A glutamine on a strand near the N-terminus marked the centre of this site on a STAS domain-containing protein from an unclassified Prasinovirus. The binder, an antibody Fv, hydrogen-bonded to it through the backbone of CDR-H3. All structures and binding outcomes here were computed, and none was measured.

Target sequence: MTPTQVGIKLNDTTSASELDSFFTQVWSQDKRVNIVLDATDCRRISLRRILSMKGVLDEHRHSSNKYIDHTVVLVNSRFARFILRAGLAIIKTERPVYISTPT

Starting design: VH: QVQLQQPGADLVRPGVSVKLSCKASGYDFKFFSMNWVKQRPGQGLEWIGMISPGKDSTRLSQKFKDKATLTVDKSSSTAYMQLSSPTSEDSAVYYCARPNVYDNALAYWGQGTLVTVSA VL: DIVLTQSPASLTVSLGQRATISCRASKSVTNNLGTQLEWYQQKPGQPPKLLIYRGSTLESGIPARFSGSGSRTDFTLTINPVEADDVATYYCQQTYSDETTFGGGTKLEIK

Structure prediction before any mutation:
Amino acid sequence: MTPTQVGIKLNDTTSASELDSFFTQVWSQDKRVNIVLDATDCRRISLRRILSMKGVLDEHRHSSNKYIDHTVVLVNSRFARFILRAGLAIIKTERPVYISTPT
Amino acid sequence: QVQLQQPGADLVRPGVSVKLSCKASGYDFKFFSMNWVKQRPGQGLEWIGMISPGKDSTRLSQKFKDKATLTVDKSSSTAYMQLSSPTSEDSAVYYCARPNVYDNALAYWGQGTLVTVSA
Amino acid sequence: DIVLTQSPASLTVSLGQRATISCRASKSVTNNLGTQLEWYQQKPGQPPKLLIYRGSTLESGIPARFSGSGSRTDFTLTINPVEADDVATYYCQQTYSDETTFGGGTKLEIK
């Protein structure tokens, strides 16, 4: 069965607790999902900020493996993609994470 | 900007399968589903199904499961819908549509292909 | 399947007045992530155009005179004030279930 798509818009002030709440709500549907993280409005994507989310991602590791088919992160630049790849190499998620630009 | 390009018309003989195309541009094709919607002249909208290009997996409405086959060509960013054994009941406009990033709301639509099945 | 029943099938309003279109679902289309109900406008010879998603969120580029309200099974599209450009057929859609469905449509005319 094709997984359901669920997305959230991120910005430069999005907190770890906002991501935690989003993931918790997604798992409560008890359905397999494709996640879209829309970071195209984020103007400051840093390795420090990405790594600050590691705790939340770690807390959701079991549920991510159970429910996520894959995640797509939408960014607006090749620099942002590079920084995200670096952060994801450290975090090492349970399911595939892809990074895409709008064009 | 997201664009979905469909041919304007296709004339089809009864019983001869037809394959409709929808060429996508302006986004990363493999990460968003492509939906197909039927509309007979003067009638409402019917969802046919969707395909997830990255997984090449499909979901079809029960009404169309033996009528429509959905495929993609990722290298050309093109989605296809094949109608098997067309009858006059299959004469309609067929739209392709892509959801927004947040859910399954269909934010982007092709112009539609008018399929006419001659009697 | 979730059946969507739109009412009225057609309505005629004067320019500048309020138009109200109803969509009733046979089962709730609201969950903990919100409402999975959409509104579309379709003009003759054109594809449908998304107006509202998640029951009440206005799509980018859509005028603020369009609004959606309701929850669970009862939903309303409001156009206020109605302008000449609003002559169209309006459809609701639920994306709650794996087999999404559309309402039968409501035709809006200006007198």

Heavy- and light-chain residues carry the prefixes H: and L:, and target residues have none. Numbering is sequential along each chain.

CDR-H3 ran along the target from that glutamine, Gln5, to Lys9. CDR-H1 covered the strand residues Val72, Leu74 and Tyr98, CDR-H2 reached Thr2 and Asp69, and CDR-L1 met the helix around Gln29. The starting design was the first running best.

## Variant 1

H:Phe32His, H:Lys55His and H:Tyr102Arg gave a far poorer predicted binder, with no reliable pose. H:Phe32 had packed on Leu74, H:Lys55 had formed a salt bridge with Asp69, and H:Tyr102 had lain against Ile8 and Lys9 while hydrogen-bonding to Gly7 and Asp38. Histidine is more polar than phenylalanine and usually uncharged, so it may have served neither Leu74 nor Asp69.

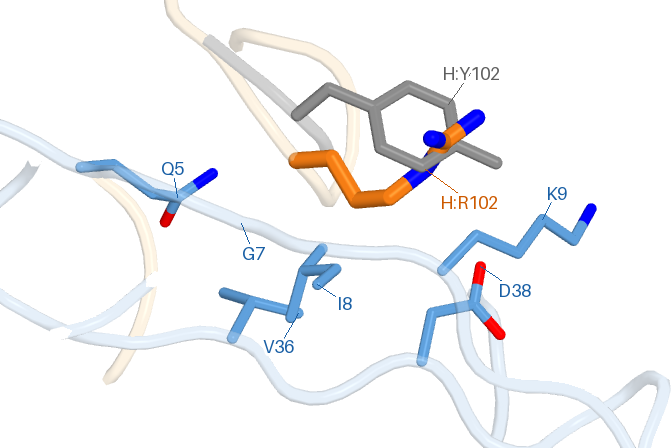
H:Tyr102Arg near Gln5, Gly7, Lys9 and Asp38, with the old side chain gray, the new one orange and target residues blue. Throughout, dashed lines are the polar contacts of just the one model drawn; only those that persist from model to model count as bonds in the text.

## Variant 2

With H:Asn100Gly and H:Asp103Ile, the design was expected to be a much weaker binder and could not be placed confidently. Both original residues had bonded to Gln5 through their backbones. A flexible glycine or a branched isoleucine may have changed the loop shape that presented those atoms.

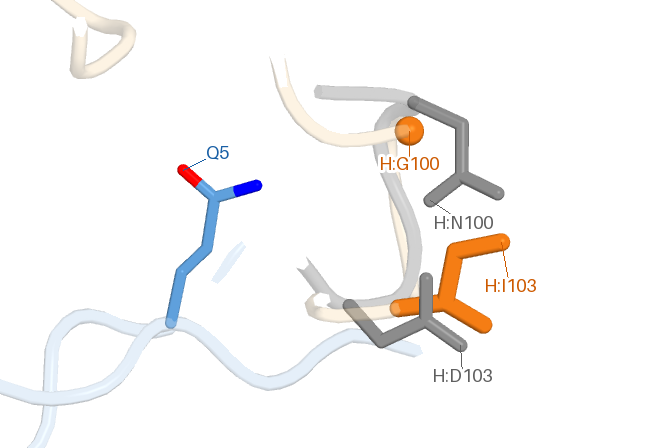
H:Asn100Gly and H:Asp103Ile beside Gln5.

## Variant 3

H:Ser52Lys, H:Tyr102Phe and L:Asn31Asp produced a far poorer predicted binder whose pose was uncertain. H:Ser52 had only grazed Thr2, and L:Asn31 had hydrogen-bonded to Gln29. Phenylalanine lacks the hydroxyl that H:Tyr102 could offer Asp38, but the two new charges could also have been responsible.

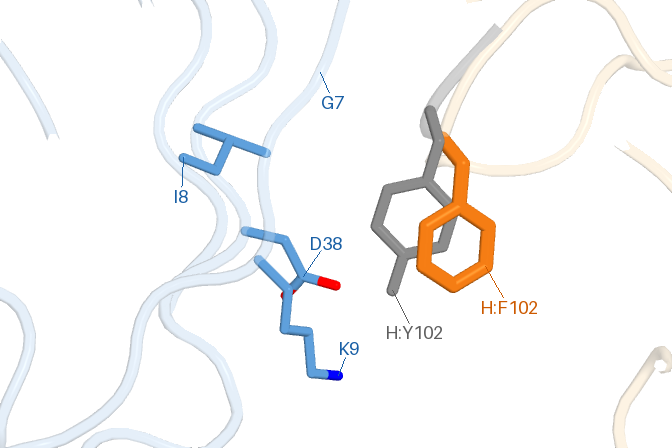
H:Tyr102Phe, laid onto the earlier design's pose, with Gly7, Ile8, Lys9 and Asp38.

## Variant 4

The variant carrying H:Arg59Trp, H:Pro99Ser and H:Asn100Leu was expected to be a much weaker binder. No dependable pose emerged. H:Arg59 and H:Pro99 had made only marginal contact, with Thr2 and Gln5 respectively. Replacing the rigid proline and its neighbour may have disturbed the backbone bond from H:Asn100 to Gln5.

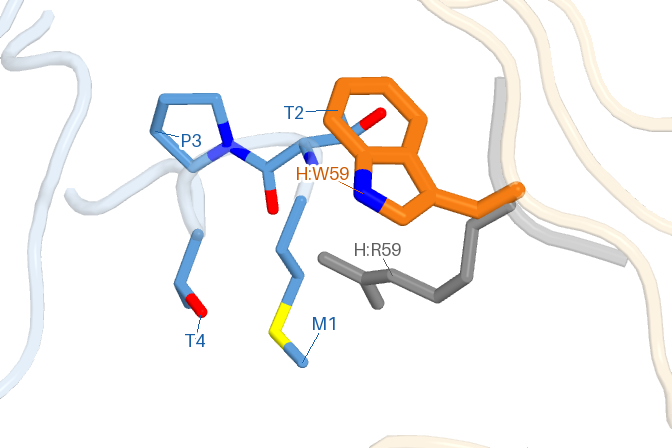
H:Arg59Trp, laid onto the earlier design's pose, with Met1, Thr2, Pro3 and Thr4.

## Variant 5

H:Phe32Met with H:Val101Lys made a far poorer predicted binder, again without a trustworthy placement. Both original side chains had packed on Leu74, and the valine also on Val36 and Asp38. Burying a lysine on this partly hydrophobic surface may have cost more than pairing with Asp38 could repay.

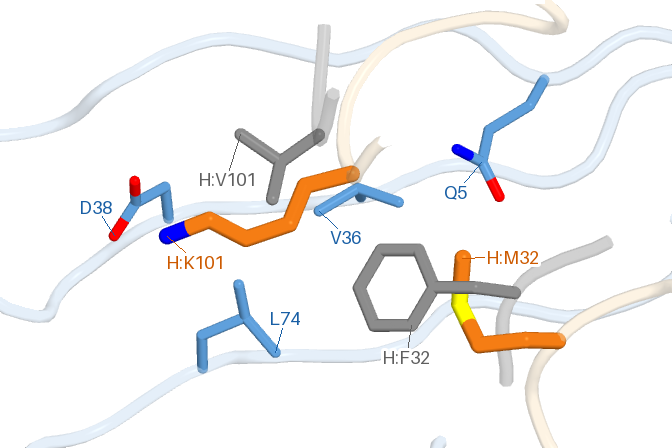
H:Val101Lys and H:Phe32Met with Gln5, Val36, Asp38 and Leu74.

## Variant 6

H:Ser52Leu and H:Gly54Leu yielded a far better predicted binder. Where the serine had brushed Thr2, leucine packed against it. The glycine had held no steady contact, whereas H:Leu54 rested on His70 and Tyr98. H:Ser57 also gained a backbone hydrogen bond to Thr2. The leucines probably covered surface that the small residues had left open, though their shares were not separated. This became the running best.

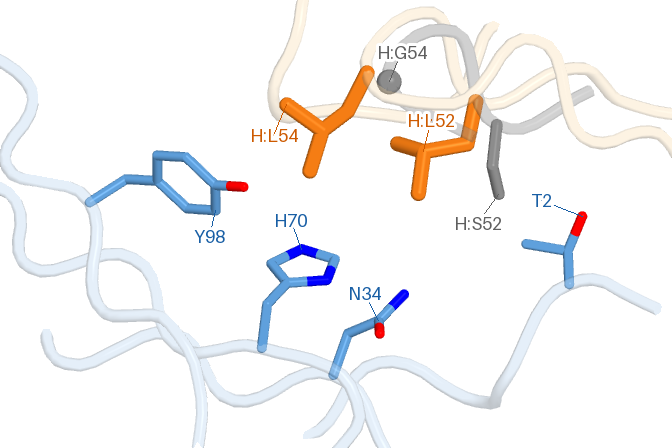
H:Ser52Leu and H:Gly54Leu with Thr2, Asn34, His70 and Tyr98.

## Variant 7

After H:Leu54Trp, L:Asn32Glu and L:Asp98Tyr, the design was expected to be a much weaker binder than the running best. Tryptophan kept the packing on His70 and Tyr98, and glutamate kept the bond to Ser28. L:Tyr98 gave up the aspartate's contact with Met1 and only skimmed Thr2, Thr4 and Lys31. H:Ser57 lost its hydrogen bonds to Thr2, perhaps because the bulky tryptophan displaced CDR-H2.

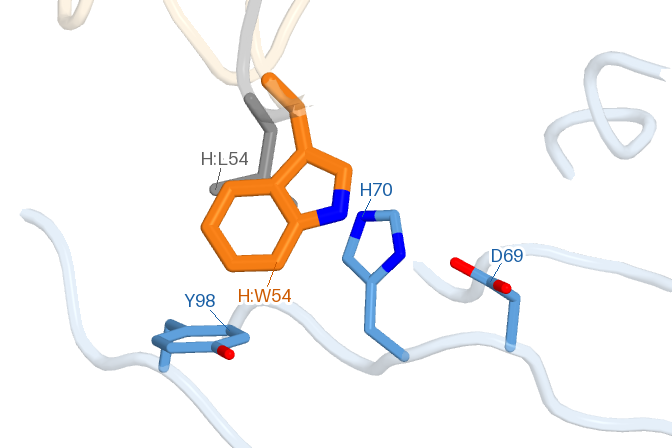
H:Leu54Trp with Asp69, His70 and Tyr98.

## Variant 8

H:Asp28Ser, H:Phe31Pro and H:Tyr102Asn left predicted binding about the same. H:Ser28 traded Ser100 for backbone partners at Thr101 and Pro102, while H:Pro31 kept Val72 but lost Tyr98 and Ser100. H:Asn102 retained the backbone bond to Gly7 and touched Val36, but let go of Ile8, Lys9 and Asp38. New bonds from H:Thr58 to Thr2 and H:Arg59 to Pro3 may have offset the losses. The running best was unchanged.

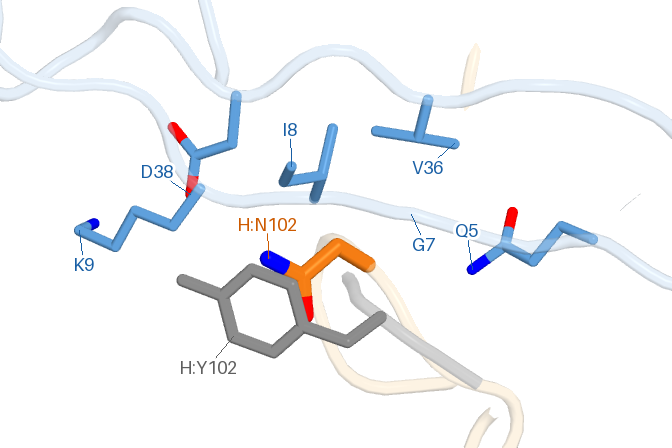
H:Tyr102Asn with Gly7, Ile8, Lys9, Val36 and Asp38.

## Variant 9

With H:Leu54Ile, H:Lys55Ser and L:Leu33Phe, the design was a comparable predicted binder and was not carried forward. Isoleucine held Tyr98 but not His70, and serine gave up the Asp69 salt bridge. The larger L:Phe33 added Phe22 and Val26 to the leucine's partners Val6, Gln25 and Gln29. That packing may have balanced the losses, which included CDR-L1's hydrogen bonds to Ser28 and Gln29.

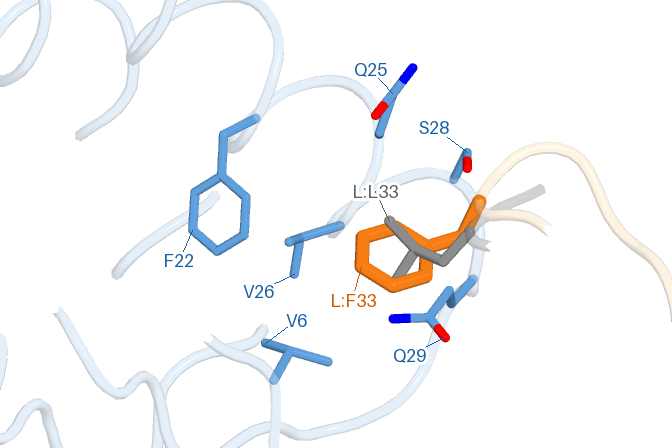
L:Leu33Phe with Val6, Phe22, Gln25, Val26 and Gln29.

## Variant 10

H:Asn104Asp alone was expected to make a stronger binder. The asparagine had sat loosely by Thr4 and Gln5, whereas the aspartate hydrogen-bonded to the Gln5 backbone. A carboxylate is a good acceptor for an exposed backbone NH, which plausibly explains the gain. H:Phe32 also picked up packing on Gln5, and L:Tyr96 a backbone bond to Lys31. The mutation entered the running best.

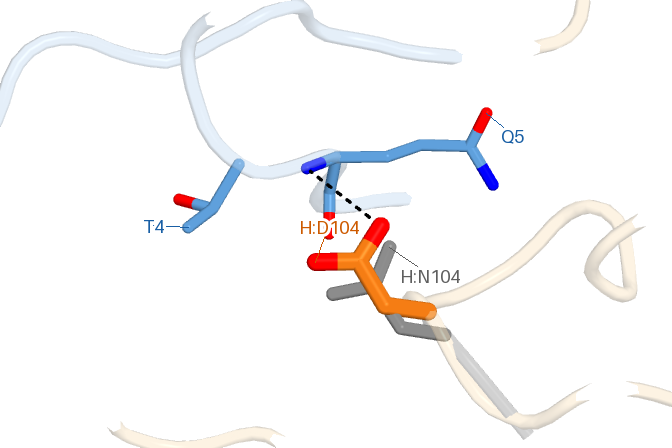
H:Asn104Asp beside Thr4 and Gln5.

## Variant 11

H:Asp28Glu gave a similar predicted binder and was not kept. The longer side chain still packed on Ser100, moved its hydrogen bond to the Thr101 backbone and reached Arg81 for a salt bridge. H:Phe32 lost its contact with Gln5. Salt bridges at an interface's rim compete with water, so this one may have added little.

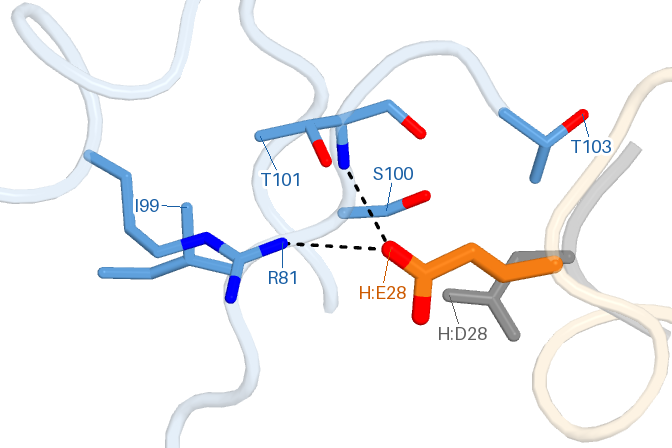
H:Asp28Glu with Arg81, Ser100 and Thr101.

## Variant 12

H:Val101Gln, H:Tyr102His and H:Asp104Gln were expected to make a binder of about equal strength. H:Gln101 kept Leu74 and bonded to Asp38, but lost Val36 and the backbone bond to Gln5. H:His102 kept Gly7 and Lys9, lost Ile8 and also bonded to Asp38. H:Gln104 preserved the bond to the Gln5 backbone. Polar contacts seemed to stand in for lost packing, and the running best stayed.

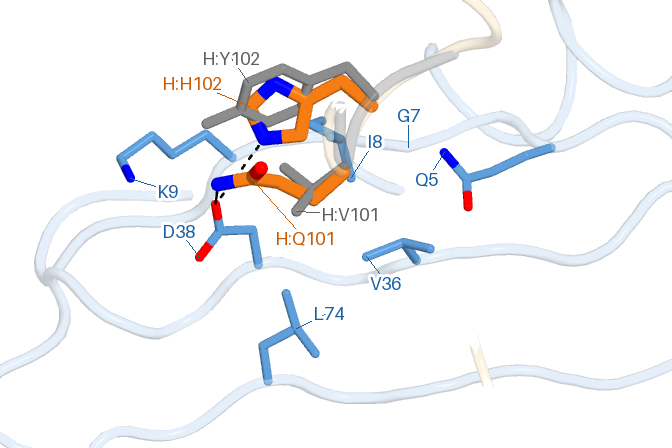
H:Tyr102His and H:Val101Gln with Gly7, Lys9, Asp38 and Leu74.

## Variant 13

On its own, H:Tyr102Asn gave a far poorer predicted binder with no convincing pose. The tyrosine had paired its backbone with Gly7 and packed across Gly7, Ile8 and Lys9, a span that asparagine is probably too short to cover. Variant 8 had tolerated this mutation alongside others and on an earlier design, so its cost apparently depended on context.

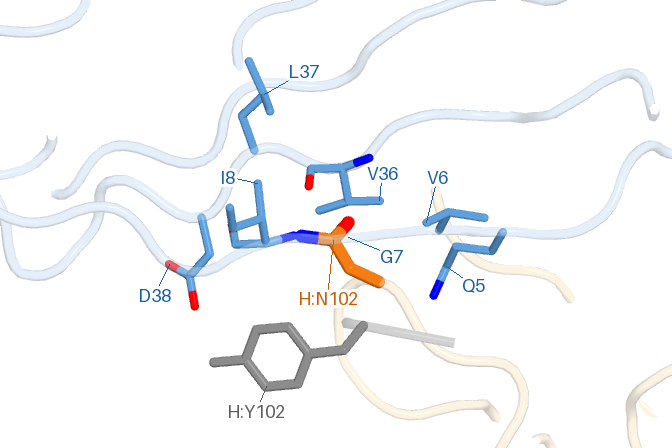
H:Tyr102Asn, laid onto the earlier design's pose, with Gly7, Ile8, Val36 and Asp38.

## Variant 14

H:Leu54Ile, H:Pro99Thr and L:Tyr96Val made a roughly equivalent predicted binder, which was set aside. Isoleucine again held Tyr98 without His70, which H:Lys55 now touched. Threonine, like proline, hardly met Gln5, and L:Val96 lost the backbone bond to Lys31. Neither that bond nor the proline appeared essential here.

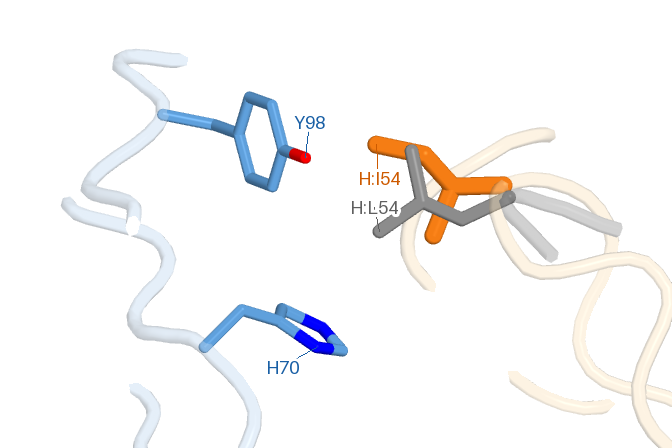
H:Leu54Ile with His70 and Tyr98.

## Variant 15

The combination of H:Asp28Thr, H:Tyr102Ser and H:Asp103Tyr was expected to be a much weaker binder. Hydrogen bonds to Ser100, Gly7 and Gln5 survived at these positions, but H:Thr28 no longer packed on Ser100, nor H:Ser102 on Gly7, Ile8 and Lys9. H:Phe32 also lost Gln5, and L:Tyr96 lost Lys31. Backbone pairing without the accompanying packing may have been insufficient.

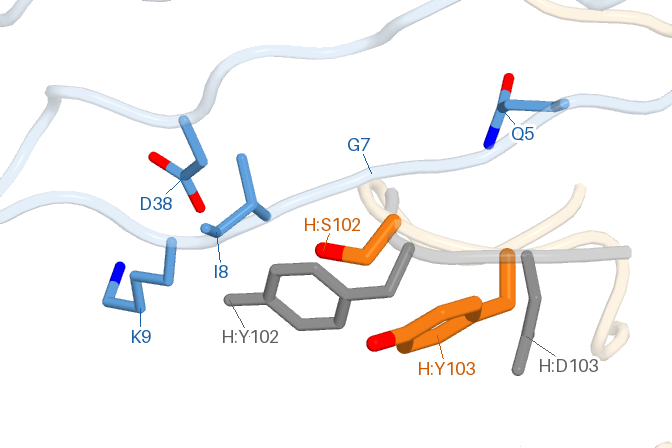
H:Tyr102Ser and H:Asp103Tyr with Gln5, Gly7, Ile8 and Lys9.

## Variant 16

H:Tyr102Trp with H:Asp103Ser left the expected binding strength about level. Tryptophan kept the tyrosine's contacts and added packing on Asp38, while serine kept the backbone bond to Gln5. Elsewhere, H:Phe32 slipped off Leu74 and CDR-H2 lost contacts with Thr2, possibly cancelling any benefit of the larger ring. The running best remained in place.

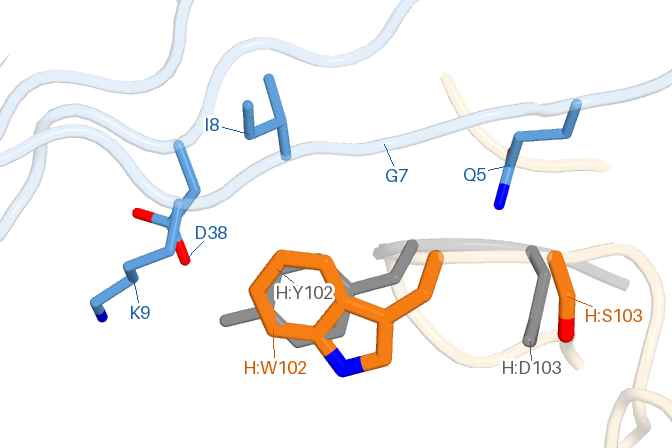
H:Tyr102Trp and H:Asp103Ser with Gln5, Gly7, Ile8, Lys9 and Asp38.

## Variant 17

H:Phe31Tyr, H:Arg59Phe and L:Leu33Gln resulted in a far poorer predicted binder, and the pose shifted. H:Tyr31 kept the contacts with Val72, Tyr98 and Ser100. H:Phe59 packed on Thr2, but lacked the arginine's bond to that backbone and its contact with Met1. L:Gln33 bonded to the Gln25 backbone and lost Val26. Removing a donor at the N-terminus or making the helix contact polar could each have hurt.

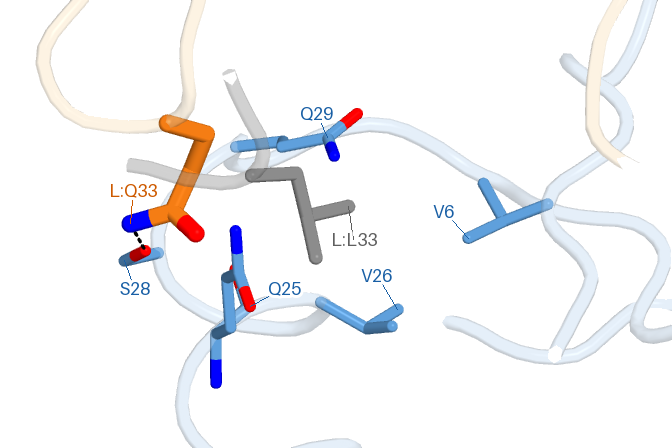
L:Leu33Gln with Val6, Gln25, Val26 and Gln29.

## Variant 18

With H:Asp103Ser, L:Thr35Ser and L:Asp98Tyr, the design was expected to be a stronger binder. H:Ser103 kept the backbone bond to Gln5, and L:Ser35, like the threonine, made no lasting contact. L:Tyr98 packed on Met1 and Pro3, where the aspartate had barely reached Met1. H:Tyr102 gained packing on Asp38, while H:Val101 lost its bond to Gln5. An aromatic ring suits methionine and proline, but this tyrosine had not packed there in variant 7, and no variant isolated its effect. All three mutations were kept.

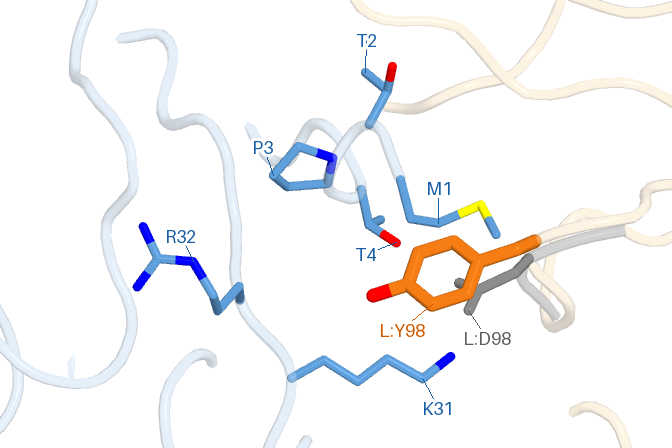
L:Asp98Tyr with Met1, Thr2, Pro3 and Lys31.

## What the target wants

Variant 18 was the overall best, a far better predicted binder than the start, with a confidently modelled interface. It carried H:Ser52Leu, H:Gly54Leu, H:Asp103Ser, H:Asn104Asp, L:Thr35Ser and L:Asp98Tyr.

Final design: VH: QVQLQQPGADLVRPGVSVKLSCKASGYDFKFFSMNWVKQRPGQGLEWIGMILPLKDSTRLSQKFKDKATLTVDKSSSTAYMQLSSPTSEDSAVYYCARPNVYSDALAYWGQGTLVTVSA VL: DIVLTQSPASLTVSLGQRATISCRASKSVTNNLGSQLEWYQQKPGQPPKLLIYRGSTLESGIPARFSGSGSRTDFTLTINPVEADDVATYYCQQTYSYETTFGGGTKLEIK

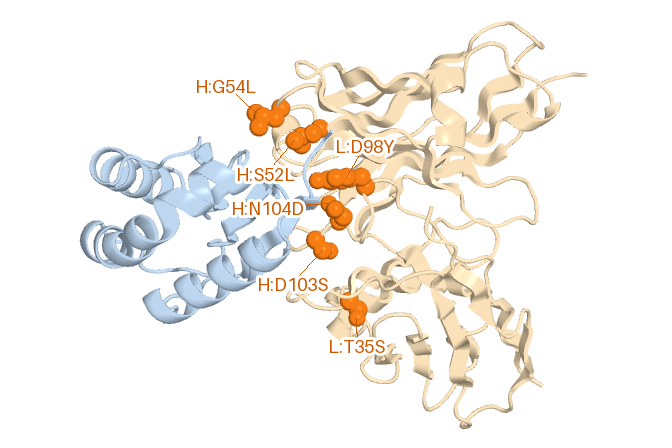
The final complex, with the target pale blue, the binder pale orange and side chains that differ from the start as orange spheres.

The predictions favored a CDR-H3 whose backbone bonded to Gln5 and Gly7, with an acceptor such as H:Asp104 facing the Gln5 backbone. They favored an aromatic at H:102 across Gly7 to Lys9: tyrosine was retained, and tryptophan and histidine were tolerated in combination.

Around that strand, they favored nonpolar packing: H:Phe31, H:Phe32 and H:Val101 over Val72, Leu74 and Tyr98, leucines at H:52 and H:54 against Thr2, His70 and Tyr98, and a hydrophobic L:33 on the helix. At the N-terminus, the best design used H:Ser57 and H:Arg59 for hydrogen bonds and L:Tyr98 to cover Met1 and Pro3.

The predictions argued against shrinking H:102 without compensation. More tentatively, since these mutations came in groups, they disfavored replacing H:Asn100, placing lysine at H:101, and putting bulky aromatics at H:54 or H:59. An extra salt bridge to Arg81 brought no predicted gain.